# Minibinder design review: a DUF4878 domain-containing protein

The target is a DUF4878 domain-containing protein from Pyramidobacter.

Target sequence: MKKLMALFIVMLCARSASATEIRTKALTVVFPETWDAAVRADDSVTLTAANKKTVITLTAQAVASAREKADLDPQTVAGYLAEQLREGGAQTSAVSAAADGSCSFTVAGKDSRSQTETKSRFRFAIENGAWFVTQIVKDGDTPETERILSSLRYH

Starting binder sequence: GKITVLGEDEEAEYPPNPVSREVIVEIIKRMLNEVEEKLKNKDYKDLKKLLIWGIFIKTTYRQYGHVNKEIKRRIEKVREELRKIQ

Structure prediction before any mutation:
Amino acid sequence: MKKLMALFIVMLCARSASATEIRTKALTVVFPETWDAAVRADDSVTLTAANKKTVITLTAQAVASAREKADLDPQTVAGYLAEQLREGGAQTSAVSAAADGSCSFTVAGKDSRSQTETKSRFRFAIENGAWFVTQIVKDGDTPETERILSSLRYH
Amino acid sequence: GKITVLGEDEEAEYPPNPVSREVIVEIIKRMLNEVEEKLKNKDYKDLKKLLIWGIFIKTTYRQYGHVNKEIKRRIEKVREELRKIQ
């Protein structure tokens, strides 16, 4: 996953003077040149803002079997994760559902490294009938972050 | 900025979040232990829950951008075993 897949990622990165595009097997995202990116093979991207506070983590997992598609849905997964986080001591919002079928919740707490209060939004969706996707946005309720998330395309 | 391409088993920097890495890892381990025990005992009473947990464990592990080879192998084994039951 290989050096051939890494070559595709590099070869397909579209560039302007101010923006970068990354394409993986599952998704394409566009983000400002000042952001750092870490890409794992063909299924995850972590974008970190220049100030190191805002972090966007994008993961896509193929959902291939009929059983997985029938049983794995955003609301159930969001509910399980939120409950596990609460049992571990985290403060979470209720799970909310959007018109497009995605589900989300927020988690608030203290960043153990900086000892500052932080908030993350978790979002779960099925995209293109084939990808179970998760988005985690830490400290990112900004127009810049919304533009990045609006650029997302799942293949 | 910097673009880093990571291999499947290459450790990534843990992104900051309101729940510590240690708490997440402990949650994953508890869920793995329970699923593995139910599989060992052929306790398929709540098979739908087992399937969701297998997928959820893998998805959650990937969300936090870290790799532990032993946890990864346990997750993949659990998912493989769950597929055989379907």

All structures and effects described here are computed predictions, not measurements, and real binding may differ.

## Q63A

In the starting design, Q63 on binder helix 2 hydrogen-bonds to target T59 and lies against target T59, T134 and I136. Cutting it back to alanine leaves predicted binding about unchanged, so the starting design remains the current lead. A63 only grazes target T59, which suggests that the glutamine's contacts add little in this setting.

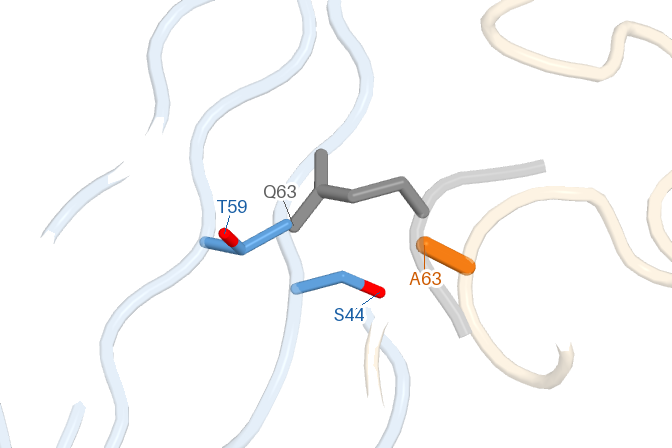
Q63A near target S44 and T59, with the old binder laid onto the new pose, the old side chain gray, the new one orange and target residues blue. Each close-up shows one of several predicted models, with close polar atoms joined by dashes; the description keeps to bonds found in a majority of the models.

## T60L and H66I

This mutant places leucine at T60 in binder helix 2 and isoleucine at H66 in the following loop. Neither old residue has a steady contact with the target. Predicted affinity increases greatly, and both edits are carried forward in the current lead.

L60 now meets target L81, while I66 still has no lasting contact. Elsewhere, binder P15 and N17 gain hydrogen bonds to target R113 and Q135, respectively. Bringing a nonpolar side chain against L81 is a plausible source of the gain, but neither edit is tested alone, and I66 could help indirectly.

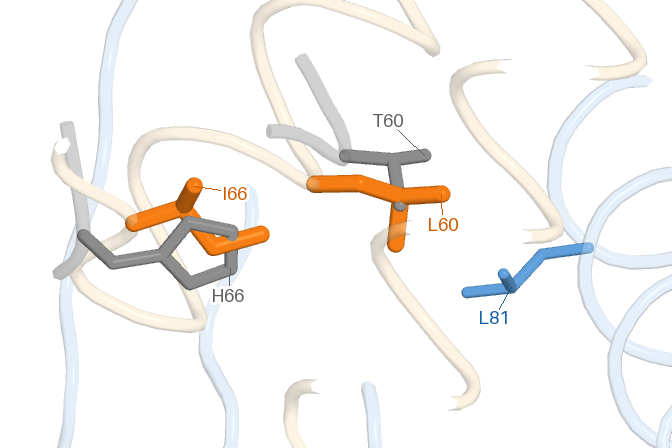
T60L and H66I, shown with target L81.

## T4I

Binder T4, changed here to isoleucine, sits in strand 1 and pairs through its backbone with target A37 and V39. The mutant ranks about level with the current lead and is not kept. I4 retains the pairing and adds a contact with target A38. The position probably works mainly through its backbone, and both of these β-branched residues suit a strand.

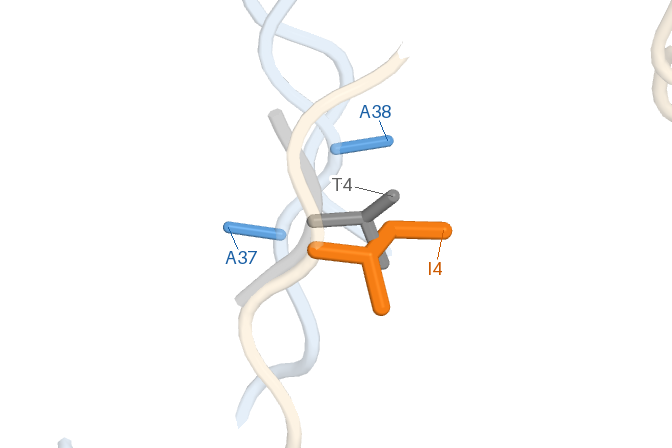
T4I beside target A37 and A38.

## K48N

Asparagine replaces K48, a residue of binder helix 2 that rests against target D71. The edit is predicted to weaken binding and is dropped. N48 still touches D71, so the contacts alone do not explain the result. One possibility is that lysine's positive charge is useful near the aspartate even without a salt bridge.

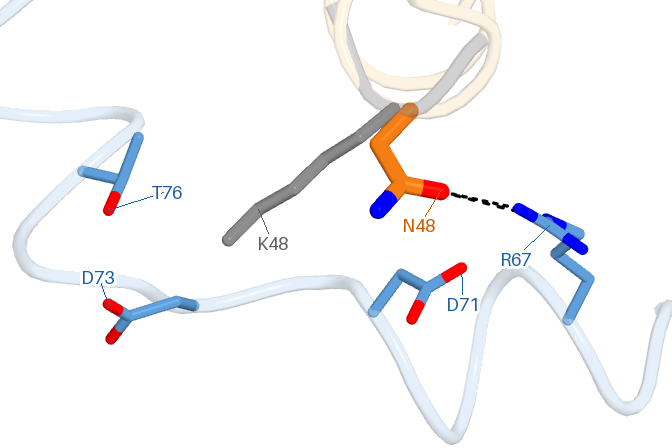
K48N with target R67, D71, D73 and T76.

## P18W

P18, in the binder loop before helix 1, nestles against target strand residues V107, A108, G109, T118, K119 and S120. With tryptophan in its place, the mutant ranks far lower than the current lead.

W18 reaches only target A90 and V107. Nearby, binder Y14 loses its backbone hydrogen bond to target R113, and binder P15 leaves target V55. The compact proline ring probably both fits this surface and holds the loop in shape, which a bulky indole on a freer backbone would struggle to do.

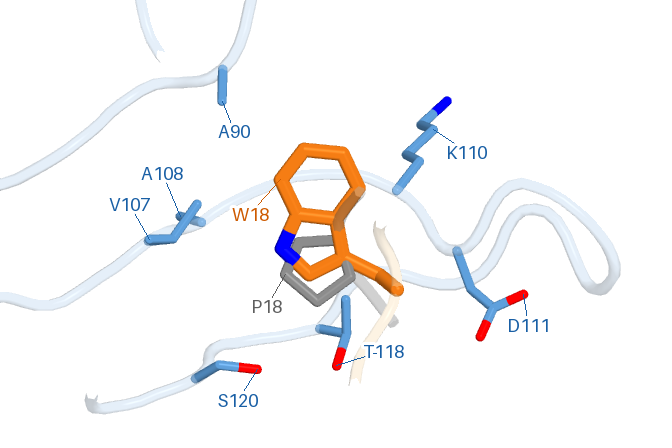
P18W with target A90, V107, A108, T118 and S120 among the surrounding residues.

## I3Y and S20Y

Tyrosines replace binder I3, which contacts target I22 from strand 1, and binder loop residue S20, which skims target S112. Predicted binding is sharply reduced, and neither edit is kept.

Y3 touches target I22, A37 and V39, and Y20 reaches target A90 and V107. However, the binder shifts on the target, and its Y14 and P15 lose their backbone hydrogen bonds to target R113. Making room for one or both rings may displace the loop, at a cost the added contacts do not repay.

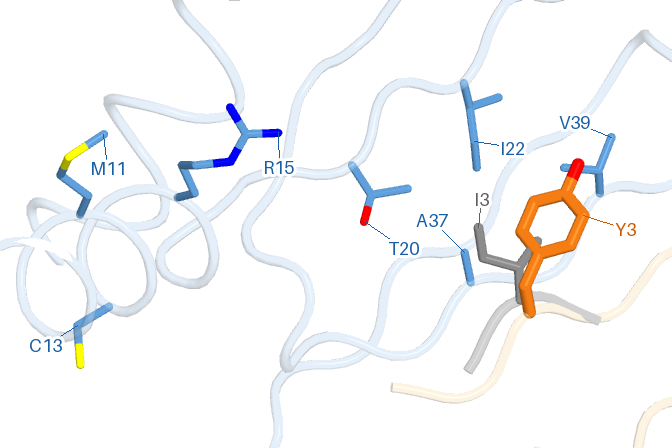
I3Y with target residues including T20, I22, A37 and V39.

## L6F

L6 in binder strand 1 pairs with the backbone of target V39 and leans on target R40. Phenylalanine here makes little difference to predicted affinity, and the current lead stands. F6 keeps both interactions and adds target A38, while the backbones of binder G7, E8 and E10 lose their hydrogen bonds to R40. Either those bonds matter little or the new contacts offset them.

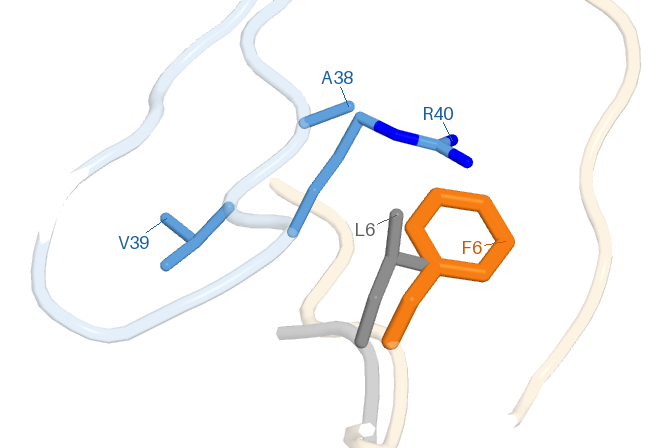
L6F alongside target A38, V39 and R40.

## E8Y and P18I

Both edits fall in the long binder loop, where E8 makes a backbone hydrogen bond to target R40 and P18 covers the target patch around V107 and T118. The calculation strongly disfavors the pair, so it is set aside.

Y8 touches target A41, and I18 keeps the proline's partners except target S120. Binder N17 loses its hydrogen bond to target Q135. Taken with P18W, this hints that proline's backbone constraint matters beyond the surface it covers, although E8Y may share the blame.

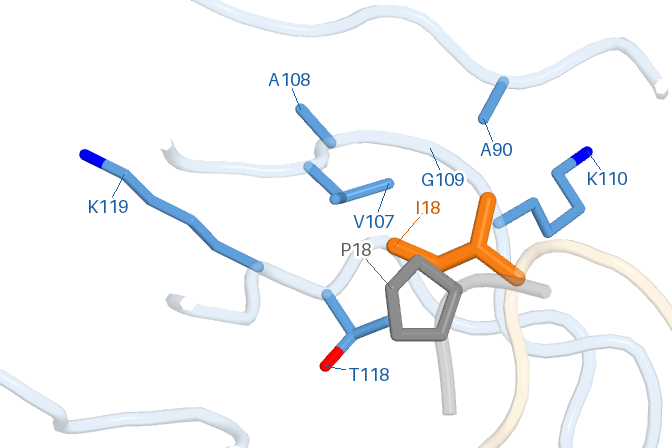
P18I with target V107, A108, G109, T118 and K119.

## Y14Q and T59Y

Binder loop residue Y14 lies against target R113 and hydrogen-bonds to it through the backbone. Binder T59, in helix 2, hydrogen-bonds to target Q61 and touches target V133. When they become glutamine and tyrosine, respectively, predicted affinity decreases steeply, and the current lead is retained.

Q14 hardly reaches R113, and Y59 lies against target F124 and T134. Binder P15 and N17 also lose hydrogen bonds to the target. A loosened loop, crowding beneath helix 2, or both could be responsible.

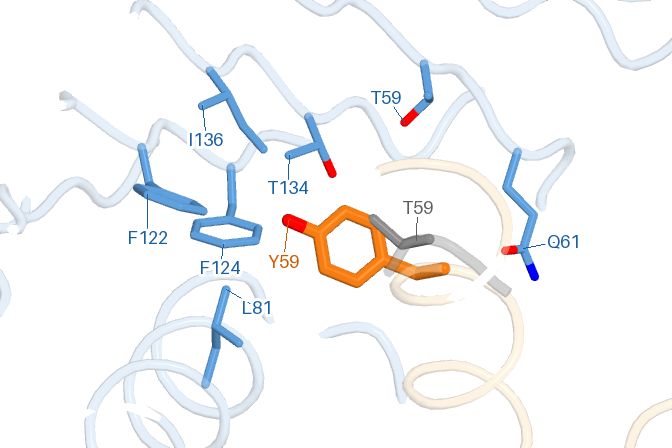
Binder T59Y with target residues including Q61, F122, F124 and T134.

## A12R and L60F

Arginine replaces binder loop residue A12, which brushes target R40, and phenylalanine replaces binder L60, which meets target L81 from helix 2. The calculation has no clear preference between this mutant and the current lead, which stays. R12 contacts target A38, and F60 spans target L81 and L85. This nonpolar patch appears to accept either hydrophobic side chain, unless the two edits have opposing effects.

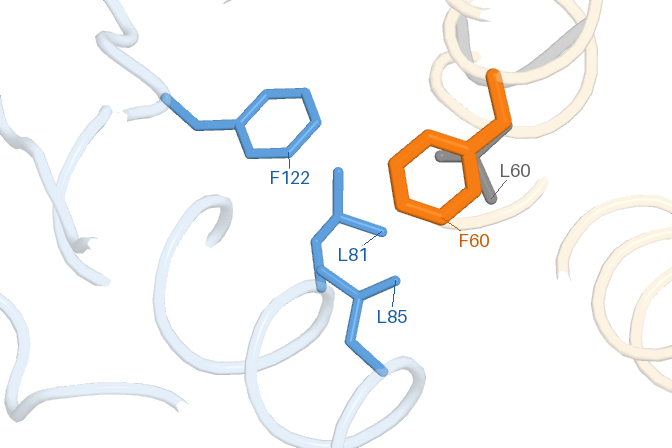
L60F near target L81, L85 and F122.

## R62W

R62 on binder helix 2 forms a salt bridge with target D43, touches target T59 and sits close to the like charge of target R40. Predicted binding is essentially unchanged with tryptophan, and the edit is not adopted. W62 lies against target D42 and hydrogen-bonds to it. That contact and relief from charge repulsion may balance the lost salt bridge.

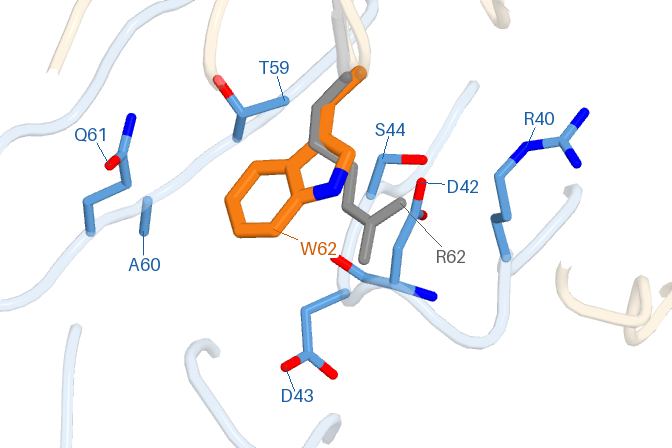
R62W with target R40, D42, D43 and T59 among its neighbors.

## Y14D

This edit puts aspartate at binder Y14, the loop residue that engages target R113 through close contact and a backbone hydrogen bond. The mutant ranks lower and is discarded.

D14 keeps both interactions and even adds a salt bridge with R113, but binder I55 and T59 lose their hydrogen bonds to target Q61, and I55 leaves target W131. A salt bridge competing with water may be a poor substitute for the aromatic ring, and the change seems to affect how helix 2 sits.

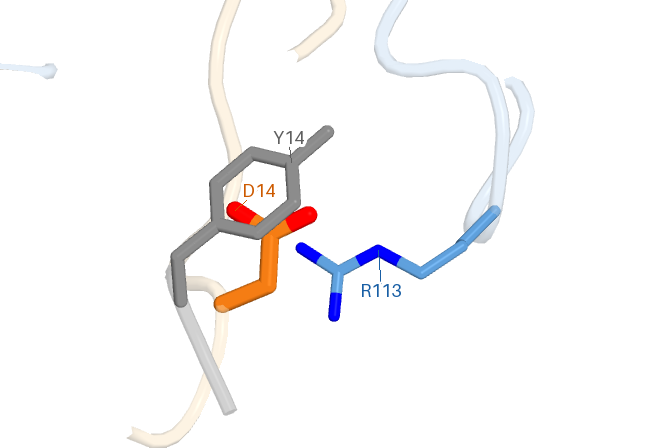
Y14D beside target R113.

## F56L

F56, in the middle of binder helix 2, contacts target V77 and L81. Replacing it with leucine is predicted to strengthen binding, and this mutant becomes the current lead.

L56 keeps both partners and adds target Y80. Binder I27 also reaches target G88, while binder R62 engages target D42 and is no longer close to target R40. The smaller, still hydrophobic side chain probably lets the binder settle more snugly against the target helix.

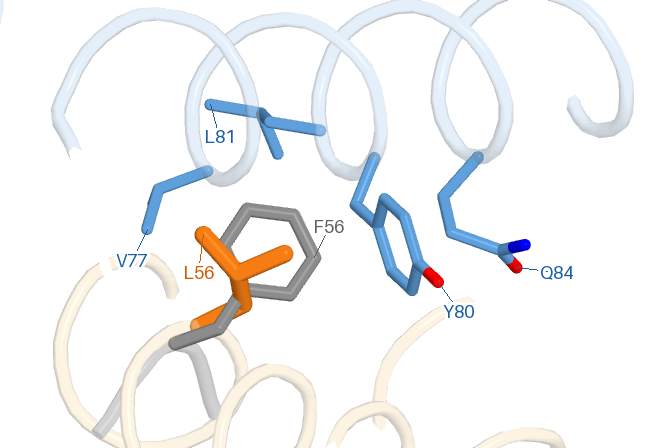
F56L with target V77, Y80, L81 and Q84.

## W53Y and R62I

Both edits lie in binder helix 2. W53 rests on target Y80 and Q84. R62 now forms a salt bridge with target D42, hydrogen-bonds to the backbones of target D42 and A60, and touches target T59. Predicted affinity stays about the same, so neither edit is carried forward.

Y53 keeps the Y80 contact and hydrogen-bonds to Q84, while I62 touches target D42 and T59 without polar bonds. As with R62W, the arginine's charge looks dispensable.

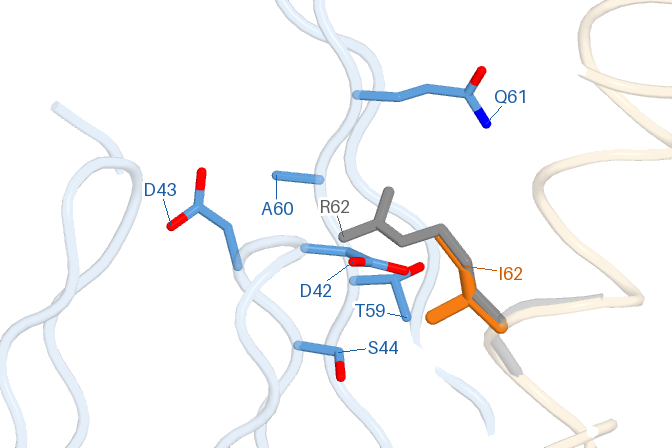
R62I with target D42, D43, S44, T59, A60 and Q61.

## S20T and I55S

Threonine replaces binder loop residue S20, in marginal contact with target S112, and serine replaces I55 on binder helix 2, which sits against target W131. Together they are predicted to weaken binding greatly, and the current lead holds.

T20 remains at the fringe of S112, whereas S55 touches target L72 instead of W131. Binder P15, P16 and N17 also lose contacts with target R113 or D111. Removing a hydrophobic partner from W131 is the likelier cause, though S20T could also disturb the loop.

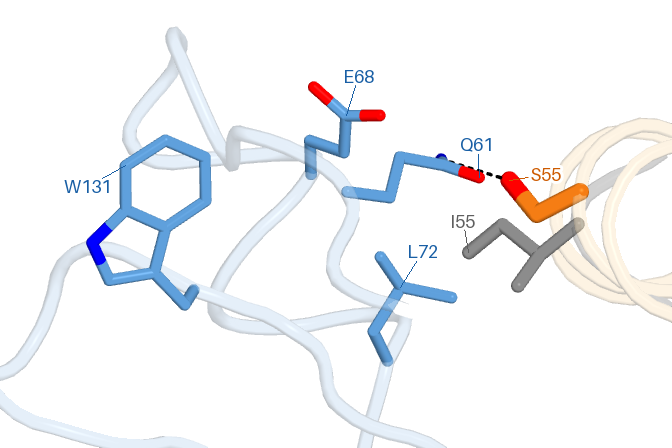
I55S with target Q61, E68, L72 and W131.

## L6E and R62M

Binder L6, which pairs with the backbones of target V39 and A41 and touches target R40, becomes glutamate. Binder R62, which engages target D42, T59 and A60, becomes methionine. The mutant ranks alongside the current lead and does not replace it.

E6 preserves the strand pairing and forms a salt bridge with R40. M62 stays against target D42 and T59 but lacks the arginine's polar bonds. The changes could cancel, although the other variants suggest that both positions are simply tolerant.

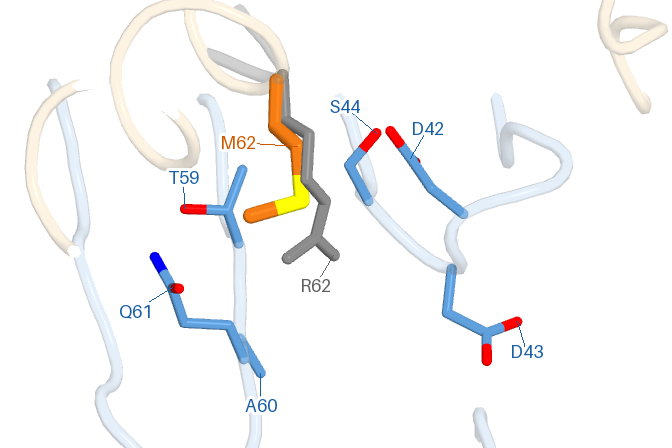
R62M near target D42, D43, S44, T59, A60 and Q61.

## The final design and what the target wants

The best design overall carries F56L, T60L and H66I. It ranks far higher than the start, and its interface is predicted with confidence.

Final binder sequence: GKITVLGEDEEAEYPPNPVSREVIVEIIKRMLNEVEEKLKNKDYKDLKKLLIWGILIKTLYRQYGIVNKEIKRRIEKVREELRKIQ

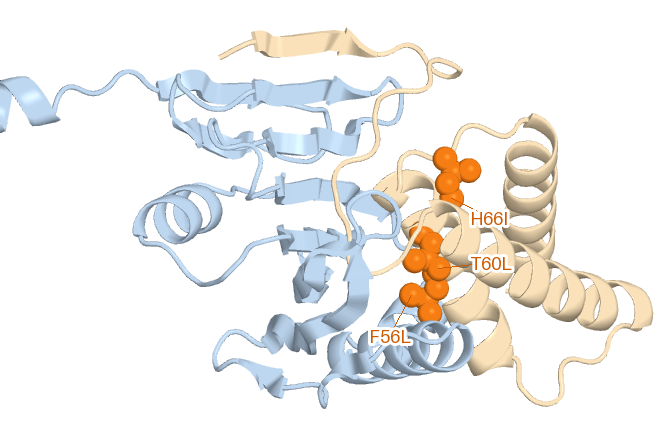
The whole final complex, with the target pale blue, the binder pale orange and the side chains that differ from the start as orange spheres.

The predictions favor a hydrophobic face on binder helix 2, directed at target V77, Y80, L81 and W131. Leucine is preferred to phenylalanine at binder position 56. Leucine or phenylalanine at 60, tested only alongside I66, and isoleucine at 55 also appear suitable, though that evidence comes from paired edits. At 48, near target D71, lysine is favored over asparagine.

The predictions also favor preserving the binder loop from Y14 to P18, with tyrosine against target R113 and proline on the patch around target V107. Every large decline involves an edit in or just beyond this stretch and the loss of some of its hydrogen bonds. Binder strand 1 seems to need mainly its backbone pairing with target A37 and V39. Its positions 4 and 6 accept other side chains without predicted gain, as does position 62 in helix 2.

On this computed evidence, the edits to avoid are P18W, Y14D and K48N, along with the pairs I3Y/S20Y, E8Y/P18I, Y14Q/T59Y and S20T/I55S. Well-fitting nonpolar side chains and an undisturbed loop appear to count for more than extra bulk or added salt bridges.